The binder covers a mostly helical surface on a NIPSNAP domain-containing protein from Pseudomonadota. Alanines, an isoleucine and a proline give this surface its nonpolar patches, set among arginines, a threonine, a glutamine and a loop aspartate.

Target sequence: MIVEERSYTLRMPYGPQDYLALYEAEGLEVQRAILGRMLGYFHTEVGPLNTMVHLWGYDSFEDRMTRRAALGADPAWQRYLARIRPLIESMSNRLLIPASFSPIR

The starting binder is an antibody Fv: VH: QVQLVQSGAEVKKPGASVKVSCKASGYKFLAGHMHWVRQAPGQGLEWMGRIILVLGTAKYAPRLQDRVTMTRDTSTSTVYMELSSLRSEDTAVYYCARQGSYGMDYWGQGTTVTVSS VL: DVVMTQSPLSLPVTLGQPASISCKSSQSDPYVDLSSFLNWFQQRPGQSPRRLIYEASNRDSGVPDRFSGSGSGTDFTLKISRVEAEDVGVYYCMQSLHIPPTFGQGTRLEIK

Modelled complex:
């Protein structure tokens, strides 16, 4: 399994509660169904503030590419993106390889 | 390049079933969704449903949901639409259409289904 | 369901003259402009539909620049600046913001 960490910094004056209200209403169901393996969904308390952080598991890089492409083609996801995009200032990601002793592997 | 190639024309009697195939090539099959749209002679376009290819799950138009089934075969990159309990009003050209990021971007050539006694 | 209403339903045009087709949505969305999910298709006689315009105003690959789309909210327009003989066919708008995606009734363009 590989892990993708995604980080979104929210545009002021929006905060995590604004993001989560819209995500839970319109994005969560479709994203979880198509991507398949949500490992966690967080926001920062300390450090870089006003930031959403979420983790996803995939069987391979090809699996990640296929599932992300299928998500991008989904009309419900496209509608969600059109609504959430004004709340987001910047985005970044990292692809992570679990260590053999990791409880997530 | 993207291609959607559909199975050939069919003539059916009322009460029978028809299964139309749509073979996709030129892109990652599982990365998209596939719609089915039909057009009765001289009429407009009617959406029948769509299948999420990576999941194999479908959503159907309410008027048809008790008679239509959409499936896929990932090994052949082929989508199927089966319509049961055929009626004369099901006479139409049946199209598969790929869901792109901005709507239905590529269409198959169409499959004529004629329902006659 | 979102109803897409086209006018006119029949459009006879002289070669070289402009043509304009209206498409109106029965609904708007308070947060997302329907234009982002508004498509135009051309169906020539005996052929499958071909996408001309996506996102209300973006021409698809290989579509001549005489075709243009515009609009927002609930009102959309497809324009052909100078009609050519090859433009004969039926034109459909479609919205894909709301499930089910829905088509207009079609506008038949003919050379008079």
């Amino acid at each position: 399994m590989i892990v993708e960490e995604r980080s979104y910094t929210l545009r002021m004056p929006y905060g995590p509660q604004d993001y989560l209200a819209l995500y839970e209403a319109e994005g969560l169901e479709v994203q979880r169904a198509i991507l398949g393996r949500m490992l966690g969904y967080f926001h920062t308390e300390v450090g870089p503030l006003n930031t959403m952080v979420h983790l996803w598991g995939y069987d391979s890089f090809e699996d990640r590419m296929t599932r992300r492409a299928a998500l991008g083609a989904d009309p419900a996801w496209q509608r969600y993106l059109a609504r959430i995009r004004p709340l987001i200032e910047s985005m970044s990601n990292r692809l992570l390889i679990p260590a053999s002793f990791s409880p997530i592997r | 390049q993207v291609q959607l190639v559909q199975s050939g024309a069919e003539v059916k009697k009322p009460g029978a079933s028809v299964k139309v195939s749509c073979k996709a090539s030129g892109y990652k099959f599982l990365a998209g969704h596939m719609h089915w749209v039909r057009q009765a002679p001289g009429q407009g376009l009617e959406w029948m449903g769509r299948i999420i290819l990576v999941l194999g799950t479908a959503k159907y138009a309410p008027r048809l949901q008790d008679r239509v089934t959409m499936t896929r075969d990932t090994s052949t990159s082929t989508v199927y639409m089966e319509l049961s309990s055929l009626r004369s009003e099901d006479t139409a050209v049946y199209y598969c259409a790929r869901q792109g990021s901005y709507g239905m971007d590529y269409w198959g050539q169409g499959t004529t289904v004629t329902v006659s006694s | 369901d979102v109803v897409m209403t086209q006018s006119p339903l029949s459009l006879p045009v002289t070669l070289g003259q402009p043509a304009s087709i209206s498409c109106k949505s029965s609904q708007s969305d308070p947060y997302v402009d329907l234009s982002s999910f508004l498509n135009w298709f051309q169906q020539r006689p005996g052929q499958s539909p071909r996408r001309l315009i996506y996102e209300a105003s973006n021409r698809d690959s290989g579509v001549p620049d005489r075709f243009s789309g515009s609009g927002s909210g609930t009102d959309f327009t497809l324009k052909i600046s100078r009609v050519e003989a090859e433009d004969v066919g039926v034109y459909y708008c479609m919205q894909s913001l709301h499930i089910p995606p829905t088509f207009g009734q079609g506008t038949r363009l003919e050379i008079k």

Numbering runs sequentially along each chain, and binder residues are marked heavy or light. At the start, CDR-H2 lies against target Ala33, Ile34, Arg67 and Ala70, while CDR-H1 and CDR-H3 follow the stretch from Ala70 to Gln78. The light chain covers target Gln78, Arg79, Ala82 and Arg83.

All structures and binding effects here are computed, and none is measured. Each variant is built from, and compared with, the best design so far, called the parent.

## Variant 1

True or false: light Y31D strengthens predicted binding?

Prediction: False; binding is essentially unchanged, and the parent stays. Light Tyr31 in CDR-L1 rests against target Arg83. Aspartate keeps that contact and adds a salt bridge, whose benefit may be offset by the cost of stripping water from the charges.

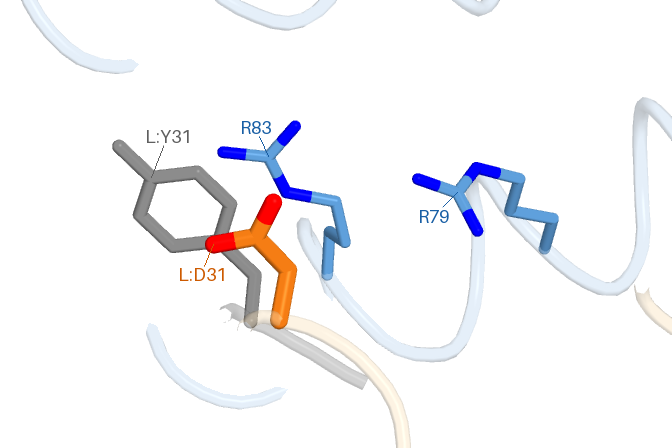
Light Y31D near target Arg79 and Arg83, with the old side chain gray, the new one orange and target residues blue. Here and below, any dashes link polar atoms that lie close in one sampled model; a bond that most other predictions lack is treated as absent in the text.

## Variant 2

Where does light V32F stand relative to the parent?

Prediction: Far behind, so it is dropped. Light Val32 in CDR-L1 sits against target Ala82 and Arg83. With phenylalanine, the binder cannot be placed reliably. The ring may be too large for a spot this close to the helix.

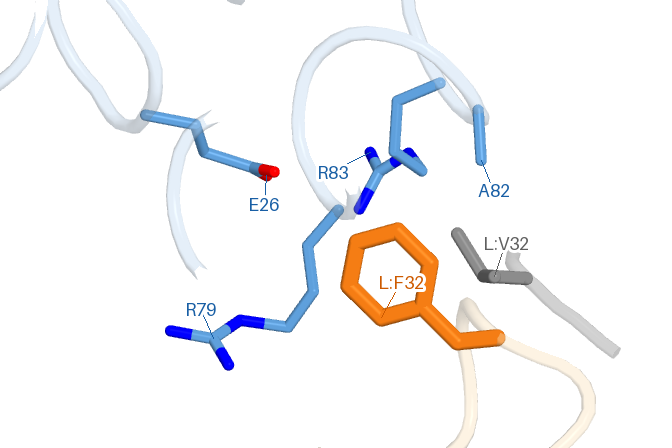
Light V32F with target Glu26, Arg79, Ala82 and Arg83.

## Variant 3

What does heavy L55I do to binding?

Prediction: It strengthens binding, and this variant becomes the parent. Heavy Leu55 in CDR-H2 contacts target Ala33 and Ile34. Isoleucine keeps the alanine contact, while heavy Ile52 takes up target Ile34. Moving the side-chain branch nearer the backbone may let the loop fit this nonpolar patch more closely.

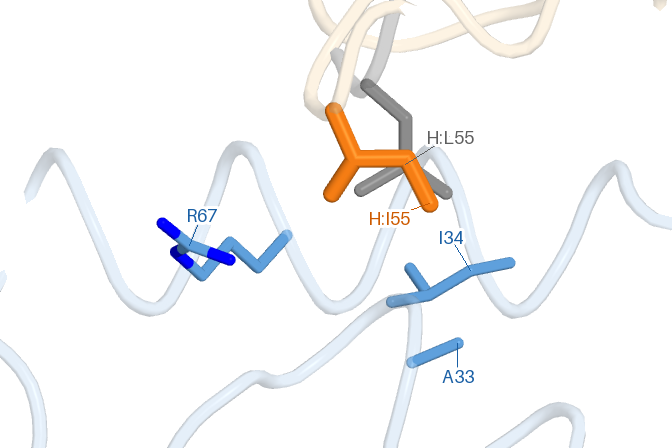
Heavy L55I with target Ala33, Ile34 and Arg67.

## Variant 4

Is the variant with heavy K28T and heavy S101Q expected to bind worse?

Prediction: No, better, and both mutations carry forward. In CDR-H1, heavy Lys28 grazes target Glu62, whereas threonine grazes target Thr66. In CDR-H3, heavy Gln101 keeps the serine's backbone hydrogen bond to target Gln78. Elsewhere, heavy Val54 regains its starting contact with target Arg67. Neither new side chain makes a contact that explains the gain, and neither can be credited alone.

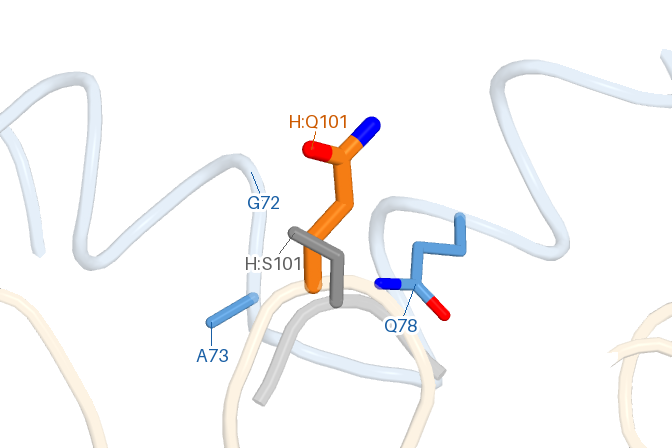
Heavy S101Q with target Gly72, Ala73 and Gln78.

## Variant 5

True or false: heavy H33Y improves modelled binding?

Prediction: False; binding gets much weaker, and histidine stays. Heavy His33 in CDR-H1 lies against target Asp74 and hydrogen-bonds to it. The tyrosine variant has no dependable modelled position. Tyrosine can also donate a hydrogen bond, but its greater reach probably does not match the spacing here.

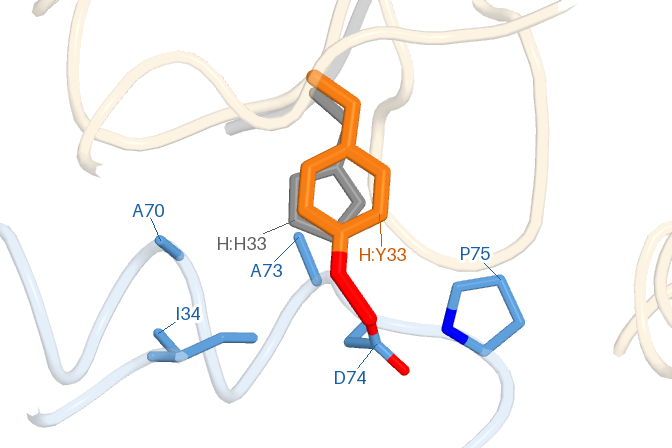
Heavy H33Y with target Ala70, Ala73, Asp74 and Pro75.

## Variant 6

How does heavy G100Y compare with the parent?

Prediction: It falls far behind and is set aside. Heavy Gly100 in CDR-H3 only brushes target Ala73 and Gln78. Tyrosine merely skims target Ala69 and Ala73, though heavy Ile55 gains contact with target Ile34. The loop may need glycine's small size or backbone freedom.

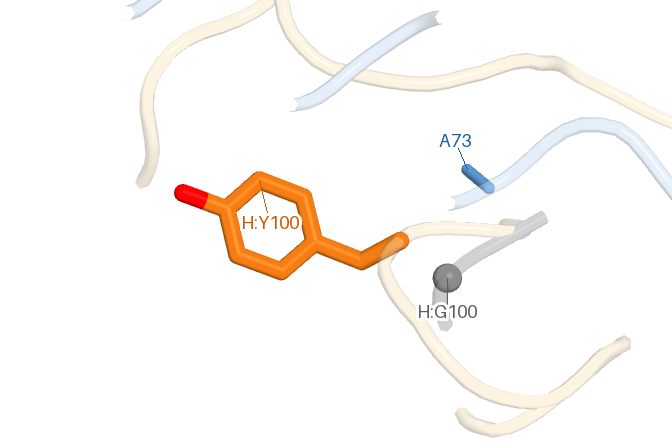
Heavy G100Y beside target Ala73.

## Variant 7

What do heavy L30D and heavy V54A together do to binding?

Prediction: They weaken it greatly, and neither is kept. Heavy Leu30 in CDR-H1 lightly touches target Thr66 and Ala70, while heavy Val54 in CDR-H2 presses on target Arg67 and Ala70. The variant's placement is too uncertain to assign new contacts. Both mutations remove nonpolar surface near target Ala70, and either could be responsible.

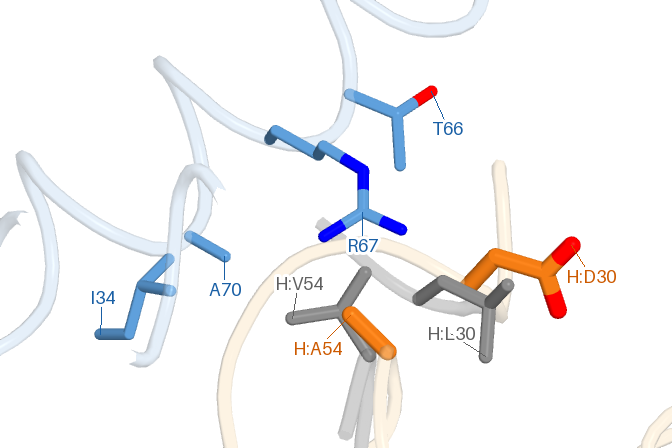
Heavy V54A and L30D, with the variant laid onto the parent's pose, near target Ile34, Thr66, Arg67 and Ala70.

## Variant 8

Is the heavy A31F variant predicted to bind worse?

Prediction: Yes, much worse, so alanine stays. Heavy Ala31 in CDR-H1 forms a backbone-to-backbone hydrogen bond with target Ala70. Phenylalanine preserves it and adds packing against target Thr66 and Ala69, while heavy Leu30 also settles onto that threonine. Added contact need not mean a better fit: where backbones approach so closely, bulk may strain the loop.

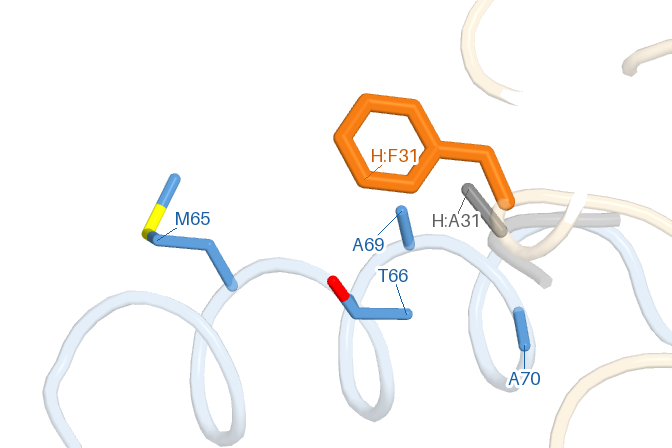
Heavy A31F with target Met65, Thr66, Ala69 and Ala70.

## Variant 9

True or false: heavy T28P tightens predicted binding?

Prediction: False; binding stays about the same, and threonine is retained. Heavy Thr28 has only a glancing contact with target Thr66, and proline makes no lasting contact. This edge of CDR-H1 appears to contribute little directly.

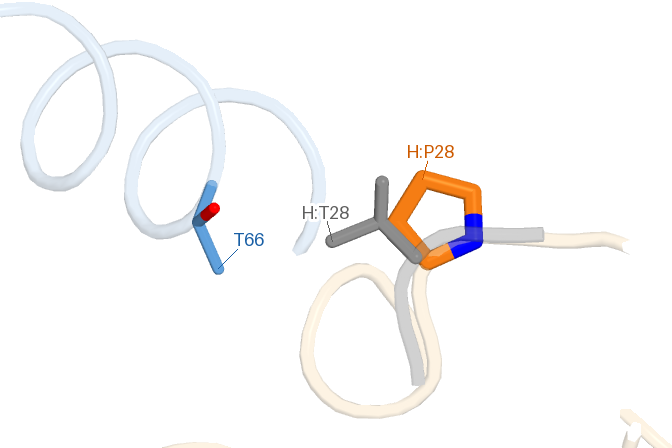
Heavy T28P beside target Thr66.

## Variant 10

Where does light Y31N stand against the parent?

Prediction: Level with it, so the parent stays. Asparagine lies against target Arg83 just as light Tyr31 does, and heavy Ile55 picks up target Ile34. The aromatic ring seems dispensable, since a small polar side chain can keep the contact.

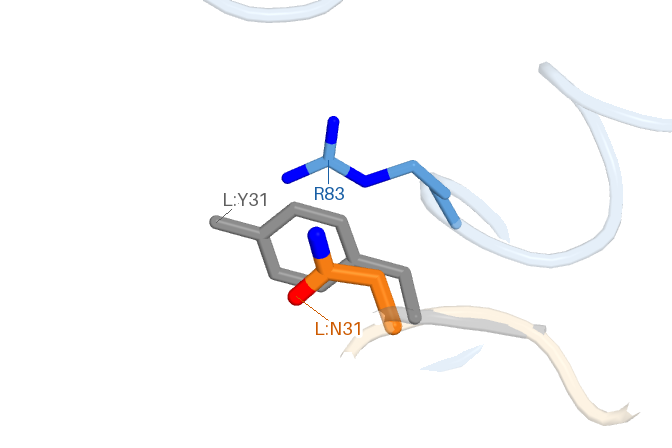
Light Y31N beside target Arg83.

## Variant 11

What happens to binding with heavy L30T, light V32D and light L97E?

Prediction: It weakens sharply, and all three are dropped. Heavy Thr30, like the leucine, grazes target Thr66 and Ala70. Light Asp32 trades valine's packing on target Ala82 for a salt bridge with target Arg83, which light Tyr31 stops packing against. In CDR-L3, light Glu97 keeps leucine's contact with target Arg79, now joined by light Phe37. Partly burying new charges may cost more than the salt bridge returns, though no single mutation can be blamed.

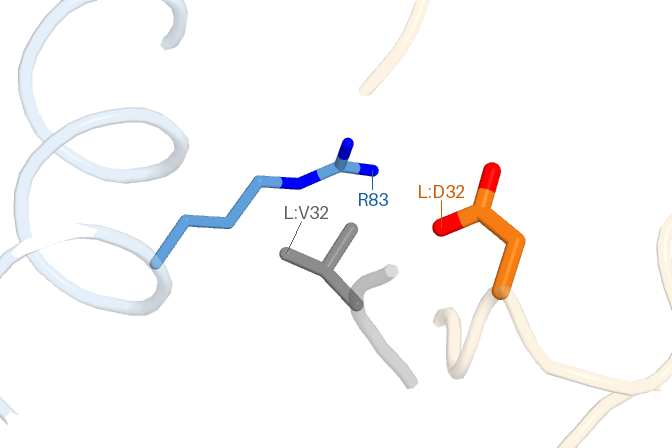
Light V32D beside target Arg83, with the parent laid onto the variant's pose.

## Variant 12

Is the variant with heavy I55V and light V32L expected to bind less well?

Prediction: Yes, far less well, and the parent stays. Shortening heavy Ile55 to valine shifts its contact from target Ala33 to Ile34. Light Leu32 keeps valine's contact with target Ala82 and also reaches target Arg79. Both mutations preserve nonpolar character, which suggests that exact shape matters at one or both sites.

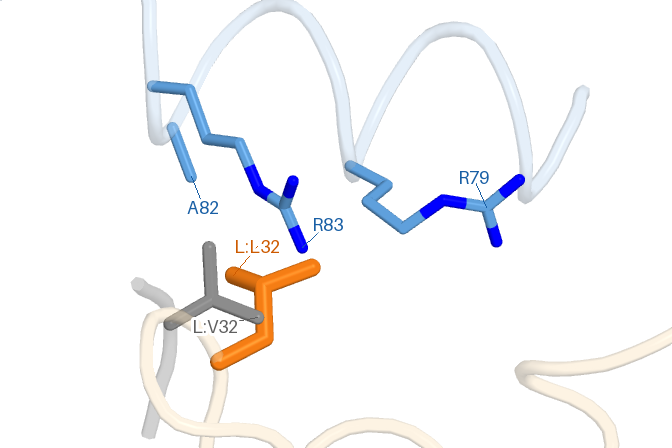
Light V32L with target Arg79, Ala82 and Arg83.

## Variant 13

True or false: heavy A31V strengthens computed binding?

Prediction: False; binding is far weaker, and alanine remains. Valine leans on target Ala69 and heavy Leu30 on target Thr66, but the backbone hydrogen bond to target Ala70 disappears. Phenylalanine keeps that bond and also fares poorly, so excess bulk is the likelier shared cause.

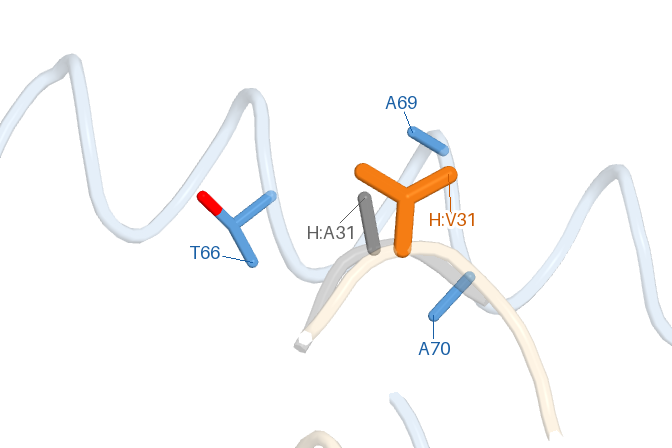
Heavy A31V with target Thr66, Ala69 and Ala70.

## Variant 14

Where does the variant with heavy H33R, heavy G100V and light V32K stand?

Prediction: Far behind the parent, so none is kept. In the parent, heavy His33 hydrogen-bonds to target Asp74, heavy Gly100 skims target Ala73 and Gln78, and light Val32 rests on target Ala82. No trustworthy arrangement emerges for the variant. Each mutation adds bulk, and lysine brings positive charge near the target's arginines, so any of them could contribute.

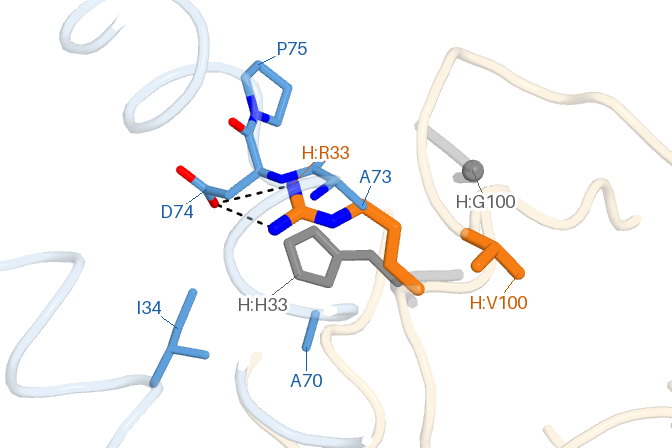
Heavy H33R and G100V with target Ala70, Ala73, Asp74 and Pro75.

## Variant 15

What does light Y31E do to binding?

Prediction: Nothing notable; binding holds steady, and tyrosine stays. Glutamate keeps the packing of light Tyr31 on target Arg83 and forms salt bridges with target Arg79 and Arg83. As with aspartate, pairing the charges brings no clear gain, perhaps because water already solvates them well.

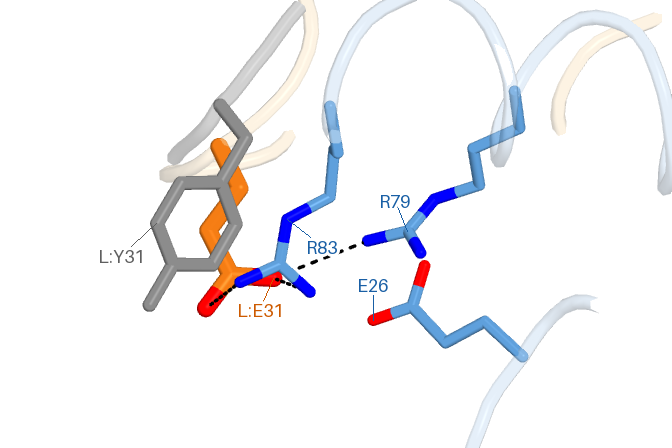
Light Y31E with target Glu26, Arg79 and Arg83.

## Variant 16

Is the heavy H33V variant predicted to bind more weakly?

Prediction: Yes, much more weakly, and it is discarded. Valine's side chain cannot replace the hydrogen bond from heavy His33 to target Asp74, and the variant's position is uncertain. Taken with the tyrosine result, this suggests that both histidine's size and its polarity matter.

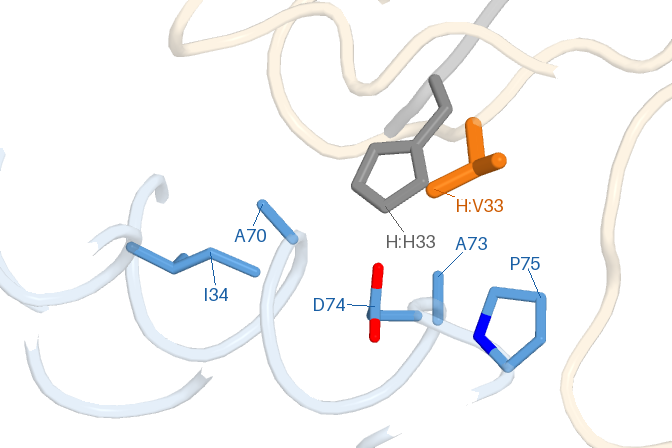
Heavy H33V with target Ala70, Ala73, Asp74 and Pro75.

## Variant 17

True or false: heavy I55Y improves predicted binding?

Prediction: False; binding weakens greatly, so isoleucine stays. Tyrosine contacts target Ala33 as heavy Ile55 does, and heavy Val54 gains contact with target Ile34. These contacts do not explain the loss, though a large ring with a polar tip may fit the patch poorly.

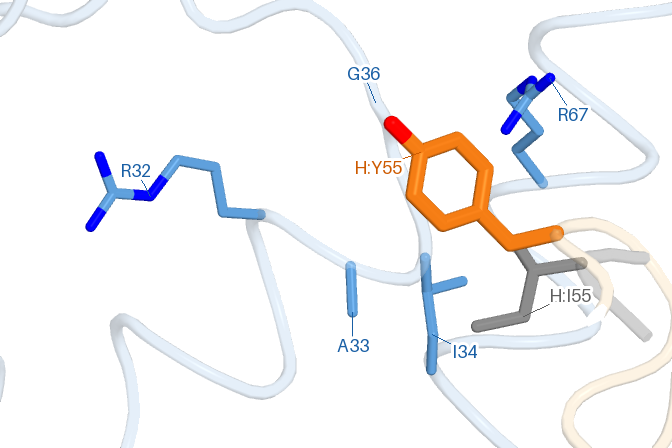
Heavy I55Y with target Arg32, Ala33, Ile34 and Arg67.

## Variant 18

How does the variant with heavy V54I, heavy T57K and light L97M compare with the parent?

Prediction: It comes out ahead, and all three mutations are kept. Heavy Ile54 retains valine's contacts with target Arg67 and Ala70, and light Met97 retains leucine's with target Arg79. Heavy Lys57 in CDR-H2, like the threonine, has no persistent target contact. Light Phe37 gains packing on target Pro75 and Arg79. Snugger nonpolar packing may explain the gain, but the mutations' shares cannot be separated.

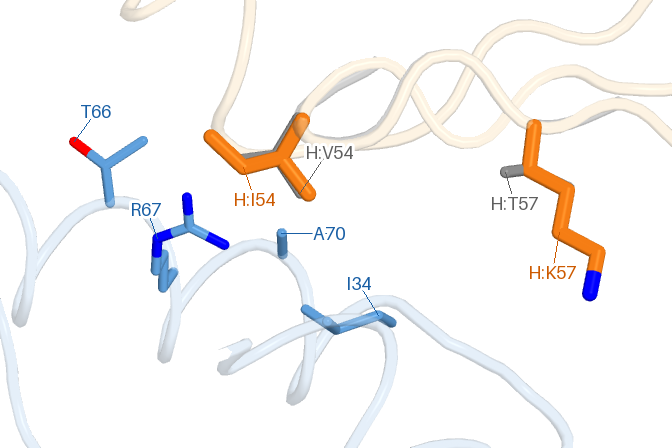
Heavy V54I and T57K with target Ile34, Thr66, Arg67 and Ala70.

## What the predictions favor

Variant 18 is the best design overall and is predicted to bind far better than the start. It carries heavy K28T, V54I, L55I, T57K and S101Q, plus light L97M.

Final sequence: VH: QVQLVQSGAEVKKPGASVKVSCKASGYTFLAGHMHWVRQAPGQGLEWMGRIILIIGKAKYAPRLQDRVTMTRDTSTSTVYMELSSLRSEDTAVYYCARQGQYGMDYWGQGTTVTVSS VL: DVVMTQSPLSLPVTLGQPASISCKSSQSDPYVDLSSFLNWFQQRPGQSPRRLIYEASNRDSGVPDRFSGSGSGTDFTLKISRVEAEDVGVYYCMQSMHIPPTFGQGTRLEIK

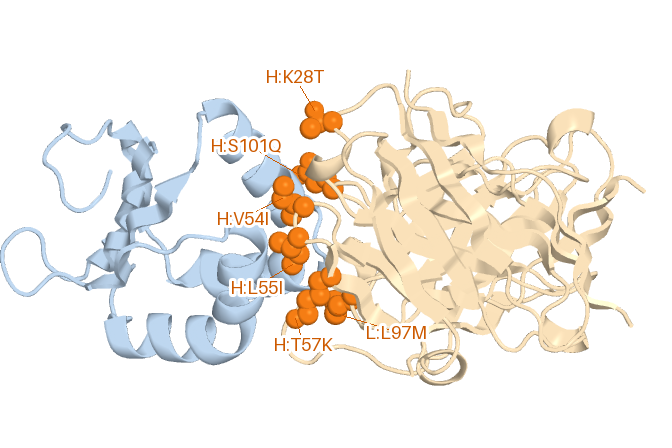
The final complex, with the target pale blue, the binder pale orange and side chains that differ from the start as orange spheres.

At the center of this confidently modelled interface, the predictions favor heavy His33 bonded to target Asp74, a small heavy Ala31 against the backbone of target Ala70, and an unchanged heavy Gly100. Heavy Gln99 hydrogen-bonds to the backbone of target Ala73, and the backbone of heavy Gln101 to target Gln78.

On either side, they favor nonpolar side chains of particular shapes: heavy Ile52, Ile54 and Ile55 over target Ala33, Ile34, Arg67 and Ala70, and light Val32, Phe37 and Met97 along the target helix from Pro75 to Arg83. Light Asp29 adds a salt bridge with target Arg79. Its importance, like that of light Phe37 and heavy Ile52 and Gln99, is inferred from contacts alone.

Light Tyr31 and heavy Thr28 tolerate the replacements tried, and extra salt bridges to the target's arginines bring no predicted advantage. The predictions argue against replacing heavy His33, enlarging heavy Ala31 or Gly100, or putting an aromatic ring in place of heavy Ile55 or light Val32.